Designing a minibinder against a putative transcriptional regulator

Let's begin with a tryptophan. It sits among phenylalanines on a largely helical surface of our target, a putative transcriptional regulator from Bacillota. Facing it is a 66-residue minibinder, two helices joined by a loop. Every structure and binding outcome here is a computed prediction, and none is measured experimentally.

Here is the target, possibly one domain of the protein: MFKISELCKKYNLSRSTLLYYDSIGLLKCRIRSDADYRLYTDEDSSRLERICNFRRAGISLEEIKQLLDFEESSYNTILSQRFNQINQEIQDLRNQQSCIASMLKNNELLRTSELISKGTWNNLMHSSGFDDKSSRKWHVQFEQISPSEHSIFLETLGLSKKEIAEIKQWSKMG

And here is the starting binder: SSSMSSSDRQRRLRRLTRQLEEAMEALARVFRRNKDGPLSEAAFQQVTRLSRRIVRLQRQIRRLLA

A model of the two together, with the target as the first chain:
């Protein structure tokens, strides 16, 4: 059994919030102590936990009452609608993020320069999980299959003609 | 045309940069899928196709920056 103050502490809610839940029938207090204090059962505490979980998902108190008091078809409809609403909010935030990125556009030439720079190979291969040993094996195989296509591939990595020649030379040596 | 406006050049640069990022990410996926095995015929064809596209995009971007 819980006093109202104990539930307020447990769920970080005000006393006025729990009294409001009682007044609208969302969480009714059916038991009083000899001193006329409100007493809540373990079932009442579990119901309040569910109310708090749905509130954290942004579901209205009216919808929470429907979810707790009615059958599963209403449950799926309410949760699906909130899920879709959340997806729309995420899209709006993505658009805002894109707008800010456009405003920070002074660095776009720097980003483009990185994509066509000499460092592209290291970034691409390391982010892909290749170490120096794995990439050597790959270069040897590539040079054996087609020296010309290997040169085109190395060019995509932003390597100098000197660096390309070095890689092709040791790729031939096996 | 005789000259491309600053706004038009910037829009084209953004488009090409996006396409380059997409092609490089696709190439990274081919590497991740094949890093532990031999260079298969399928992987070789994917790498050569993406490499040619990346080189072309890089050249187009360099021309816009020149």
């Amino acid at each position: 059994m819980f006093k109202i103050s104990e539930l307020c502490k447990k769920y970080n809610l005000s006393r006025s919030t729990l009294l409001y839940y009682d007044s609208i029938g969302l969480l009714k207090c059916r038991i009083r102590s000899d001193a006329d204090y409100r007493l809540y059962t373990d079932e009442d505490s579990s119901r309040l936990e569910r109310i708090c979980n749905f509130r954290r998902a942004g579901i209205s108190l009216e919808e929470i009452k429907q979810l707790l008091d009615f059958e599963e078809s209403s449950y799926n409809t309410i949760l699906s609608q909130r899920f879709n609403q959340i997806n729309q909010e995420i899209q709006d935030l993505r658009n805002q993020q894109s707008c800010i990125a456009s405003m920070l556009k002074n660095n776009e030439l720097l980003r483009t320069s990185e994509l066509i720079s000499k460092g592209t190979w290291n970034n691409l291969m390391h982010s892909s999980g290749f170490d120096d040993k794995s990439s050597r094996k790959w270069h040897v195989q590539f040079e054996q299959i087609s020296p010309s296509e290997h040169s085109i591939f190395l060019e995509t990595l932003g390597l100098s003609k000197k660096e390309i020649a070095e890689i092709k030379q040791w790729s031939k040596m096996g | 045309s005789s000259s491309m406006s600053s706004s038009d050049r910037q829009r084209r640069l953004r488009r090409l940069t996006r396409q380059l990022e997409e092609a490089m990410e696709a190439l990274a996926r081919v590497f991740r899928r094949n890093k532990d095995g031999p260079l298969s015929e399928a992987a070789f064809q994917q790498v050569t196709r993406l490499s040619r596209r990346i080189v072309r995009l890089q050249r187009q971007i360099r021309r816009l920056l020149a």

That tryptophan is the target's Trp138, which forms an aromatic patch with Phe130, Phe142 and Phe153. The binder covers it with Phe31, Leu39, Phe44 and Val47. We compare each variant with the current lead, initially the starting design.

1. We start with M24Q, in the binder's first helix, and the modelled interface improves. Methionine rests against the target's Leu115, whereas glutamine hydrogen-bonds to that residue's backbone. The new bond plausibly outweighs some packing lost at the binder's Leu39 and Phe44. We carry M24Q forward.

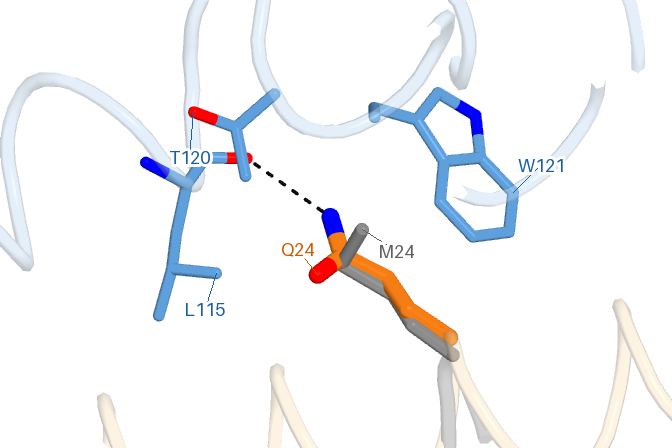
M24Q, with the old side chain gray, the new one orange, and target residues Leu115, Thr120 and Trp121 blue. Here and below, any dashes link polar atoms that lie close in one sampled model; a bond that most other predictions lack is treated as absent in the text.

2. S51R, in the second helix, is predicted to be tolerated, with no real gain. Serine lies against the target's Ile152 and Phe153; arginine reaches Trp121, Phe153 and Thr156 and forms a salt bridge with Glu149. However, its binder neighbours Thr48, Arg52 and Ile54 lose packing, so the changes may cancel. Ser51 stays.

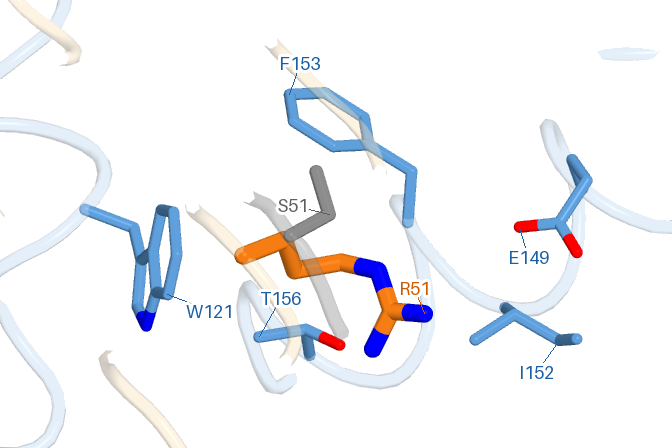
S51R with target residues Trp121, Glu149, Ile152, Phe153 and Thr156.

3. Next door, R52V is predicted to be severely damaging. Arginine pairs with the target's Glu149 and leans on Ile152, and short, uncharged valine cannot replace that salt bridge. This is a likely cause, though the variant cannot be placed reliably on the target. We keep Arg52.

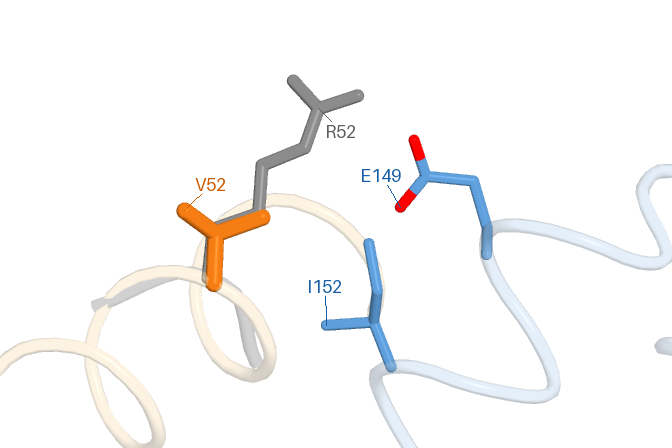
R52V laid onto the earlier design's pose, beside target residues Glu149 and Ile152.

4. With L20H, in the first helix, predicted affinity decreases. Leucine makes a hydrophobic contact with the target's Leu115, which may suit a polar histidine ring less well. The variant's placement is too uncertain to show what histidine does, and Leu20 remains.

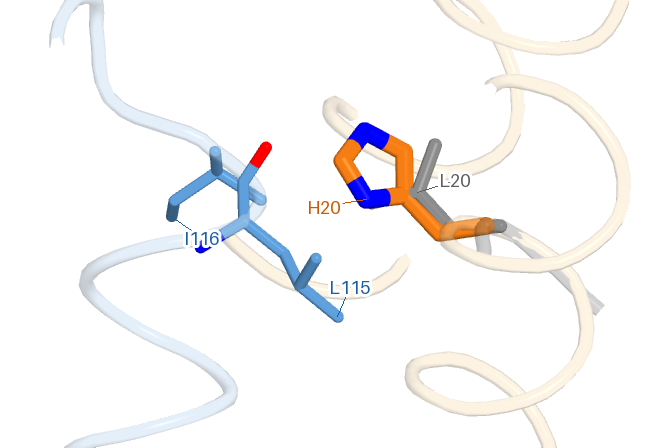
L20H laid onto the earlier design's pose, near target residues Leu115 and Ile116.

5. In the loop, P38I is predicted to be strongly advantageous. Proline only grazes the target's Gln141, and isoleucine just skims Lys137, Trp138 and Gln141, so direct contact explains little. Elsewhere, the binder's Lys35 gains a backbone hydrogen bond to the target's Ser134, and its Leu27 and Phe31 gain packing, although the second helix loses some contact. Removing proline's constraint perhaps lets the loop settle better. P38I joins the current lead.

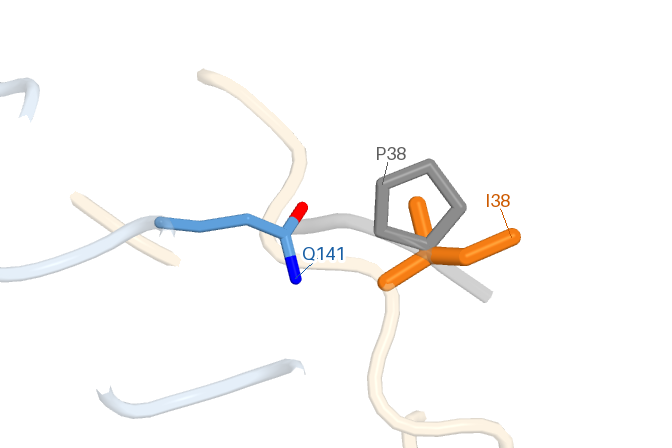
P38I beside target residue Gln141.

6. The R59L variant, altered in the second helix, is predicted to bind more weakly. Arginine forms a salt bridge with the target's Glu155, while leucine finds no lasting partner. Charge pairing seems useful here, and Arg59 is retained.

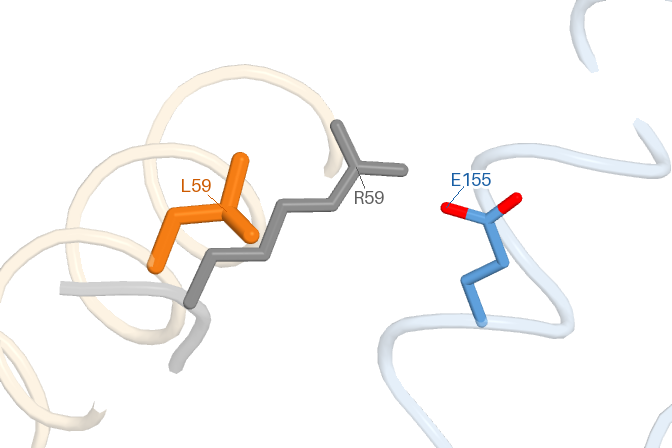
R59L beside target residue Glu155.

7. With A43Y, early in the second helix, the modelled interface deteriorates sharply. Alanine sits at the fringe of the target's Trp138. Tyrosine hydrogen-bonds to the target's Ser128 and meets Phe130, but with the binder in a different pose. The original arrangement probably lacks room for the ring, so new contacts need not mean progress. Ala43 stays.

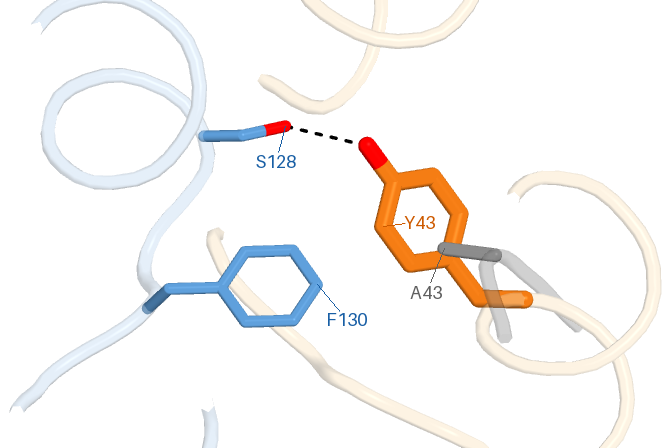
A43Y with target residues Ser128 and Phe130, the old binder laid onto the new pose.

8. Back in the loop, I38V is predicted to be harmless but no better. Both side chains only brush the target's Lys137, Trp138 and Gln141, and the binder's Asp36 loses its backbone hydrogen bond to Lys137 at no evident cost. This fits the idea that replacing proline matters more than the exact side chain. We keep Ile38.

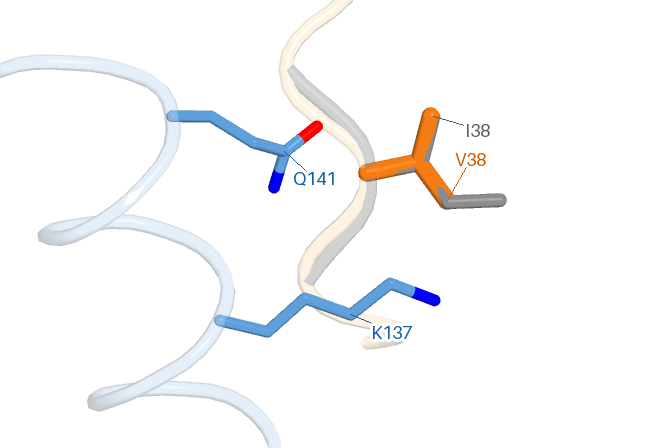
I38V near target residues Lys137 and Gln141.

9. Predicted affinity increases with Q58R, in the second helix. In the current lead, glutamine has only glancing contact with the target. Arginine lies against the target's Trp121 and Thr156 and hydrogen-bonds to the Thr156 backbone. Its length presumably lets it combine packing with a polar anchor. This variant becomes the current lead.

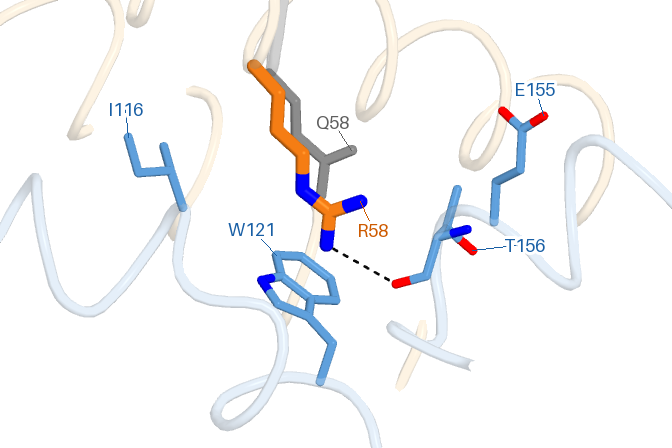
Q58R among target residues Ile116, Trp121, Glu155 and Thr156.

10. The loop mutation L39N is predicted to be very harmful. Leucine nestles among the target's Trp138, Gln141, Phe142 and Ile145, with a backbone hydrogen bond to Gln141. Asparagine, similar in size but polar, holds none of these. Despite some new packing elsewhere, the distant salt bridge from the binder's Glu21 to the target's Arg111 also goes, suggesting that leucine helps seat the whole binder. Leu39 remains.

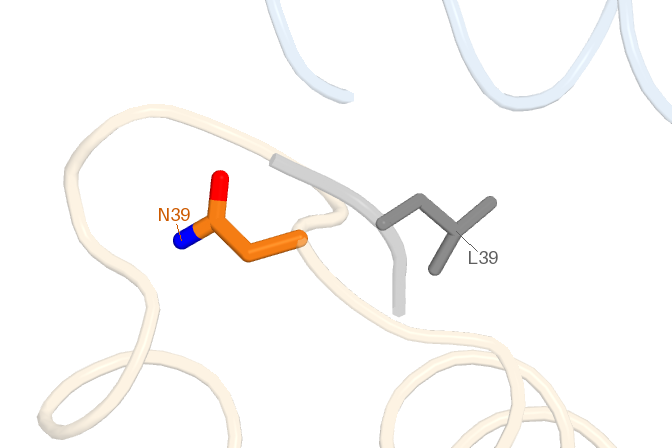
L39N, the old binder laid onto the new pose, with no target residue near enough to draw.

11. At the same position, L39H is predicted to bind far more weakly than the current lead. Histidine gives up leucine's contacts and merely grazes the target's Lys137, while the first helix loses packing. Both polar replacements point to a need for a well-fitting hydrophobic side chain, and leucine again stays.

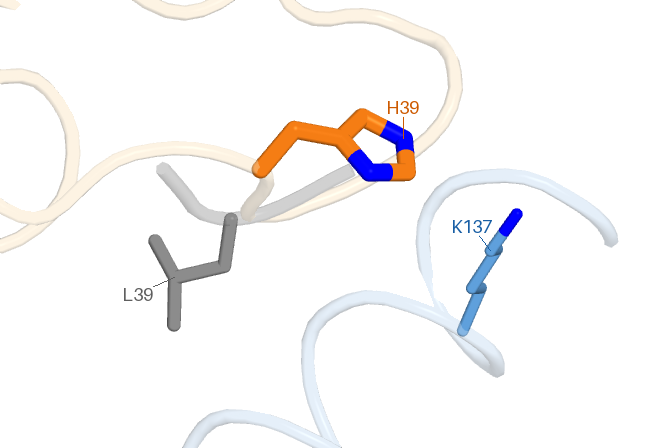
L39H near target residue Lys137, the old binder laid onto the new pose.

12. Near the end of the second helix, R62H is predicted to be damaging. Arginine only just reaches the target's Ile116, and histidine makes no persistent contact. Packing shifts at the binder's Ile61 and is lost at Gln10 and Gln24, but the local contacts offer no clear explanation. We retain Arg62.

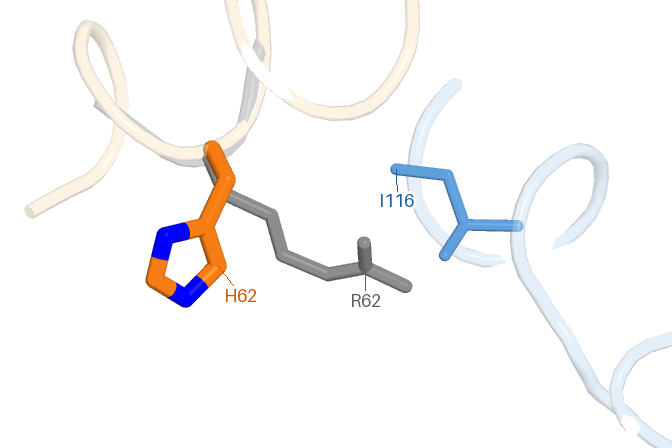
R62H beside target residue Ile116.

13. With I54K, in the same helix, the modelled interface deteriorates. Isoleucine rests against the target's Trp121 and Thr156. Lysine keeps Thr156 and hydrogen-bonds to its backbone, but loses Trp121, as does the binder's Leu20. Hydrophobic cover for that tryptophan appears worth more than the added bond. Ile54 stays.

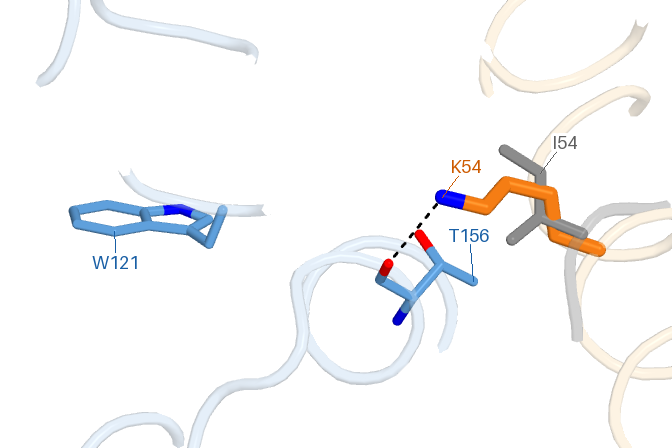
I54K with target residues Trp121 and Thr156.

14. For F44L, early in the second helix, predicted affinity decreases steeply. Phenylalanine spans the target's Phe142, Ile145, Ser146 and Glu149. Leucine reaches only Phe142 and Ile145, and the binder's Leu39 also slips off Ile145. Being hydrophobic seems insufficient here without the breadth of the ring. We keep Phe44.

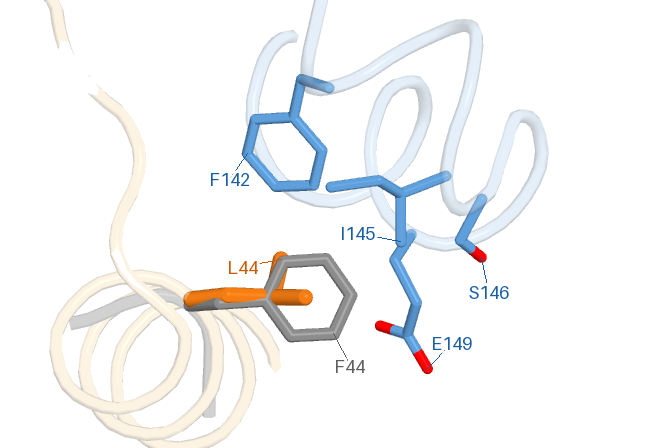
F44L with target residues Phe142, Ile145, Ser146 and Glu149.

15. L13N, in the first helix, is predicted to be harmful. Leucine lightly brushes the target's Leu109 and Thr112, and asparagine has no stable contact. The binder's Thr17, Leu20 and Gln24 also lose packing, possibly because asparagine, a poor helix former, unsettles this stretch. Leu13 remains.

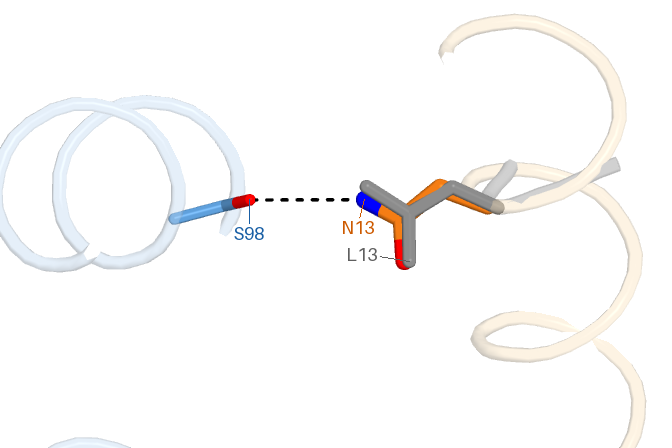
L13N near target residue Ser98, the old binder laid onto the new pose.

16. The N34Q variant, altered where the first helix meets the loop, is predicted to bind more weakly. Asparagine sits against the target's Trp138, while glutamine, one methylene longer, meets Phe130 instead. The binder's Arg14 also loses its salt bridge to the target's Glu108, so the extra length may nudge the helix. Asn34 stays.

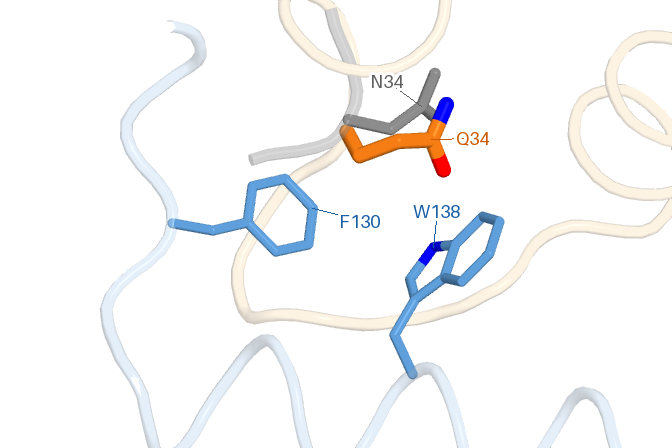
N34Q with target residues Phe130 and Trp138.

The best design overall therefore carries M24Q, P38I and Q58R. Its interface is modelled with confidence, and it is predicted to bind far more tightly than the starting design.

Here is its sequence: SSSMSSSDRQRRLRRLTRQLEEAQEALARVFRRNKDGILSEAAFQQVTRLSRRIVRLRRQIRRLLA

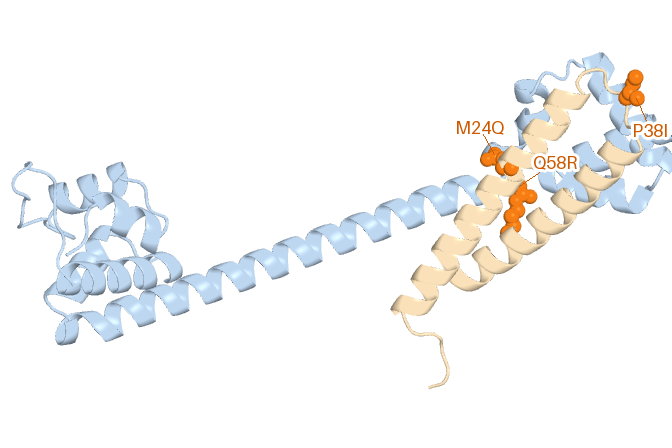
The final complex, with the target pale blue, the binder pale orange, and the side chains changed by M24Q, P38I and Q58R as orange spheres.

So what does this target want? The predictions favor close hydrophobic cover of its aromatic patch, with leucine at binder position 39 and a broad ring at 44. The binder's Phe31 and Val47 share that patch, though no variant tests them. Around the target's Trp121, they favor hydrophobic side chains at binder positions 20 and 54, glutamine at 24 and a long arginine at 58. Arginines at 52 and 59 suit the target's Glu149 and Glu155, and isoleucine or valine is preferred to proline at loop position 38.

The predictions argue against polar replacements at binder positions 13, 20, 39 and 54, a bulky ring at 43, a longer amide at 34, and histidine at 62. Above all, they favor mutations that improve the fit of the whole interface, because a contact gained in one place can cost others elsewhere.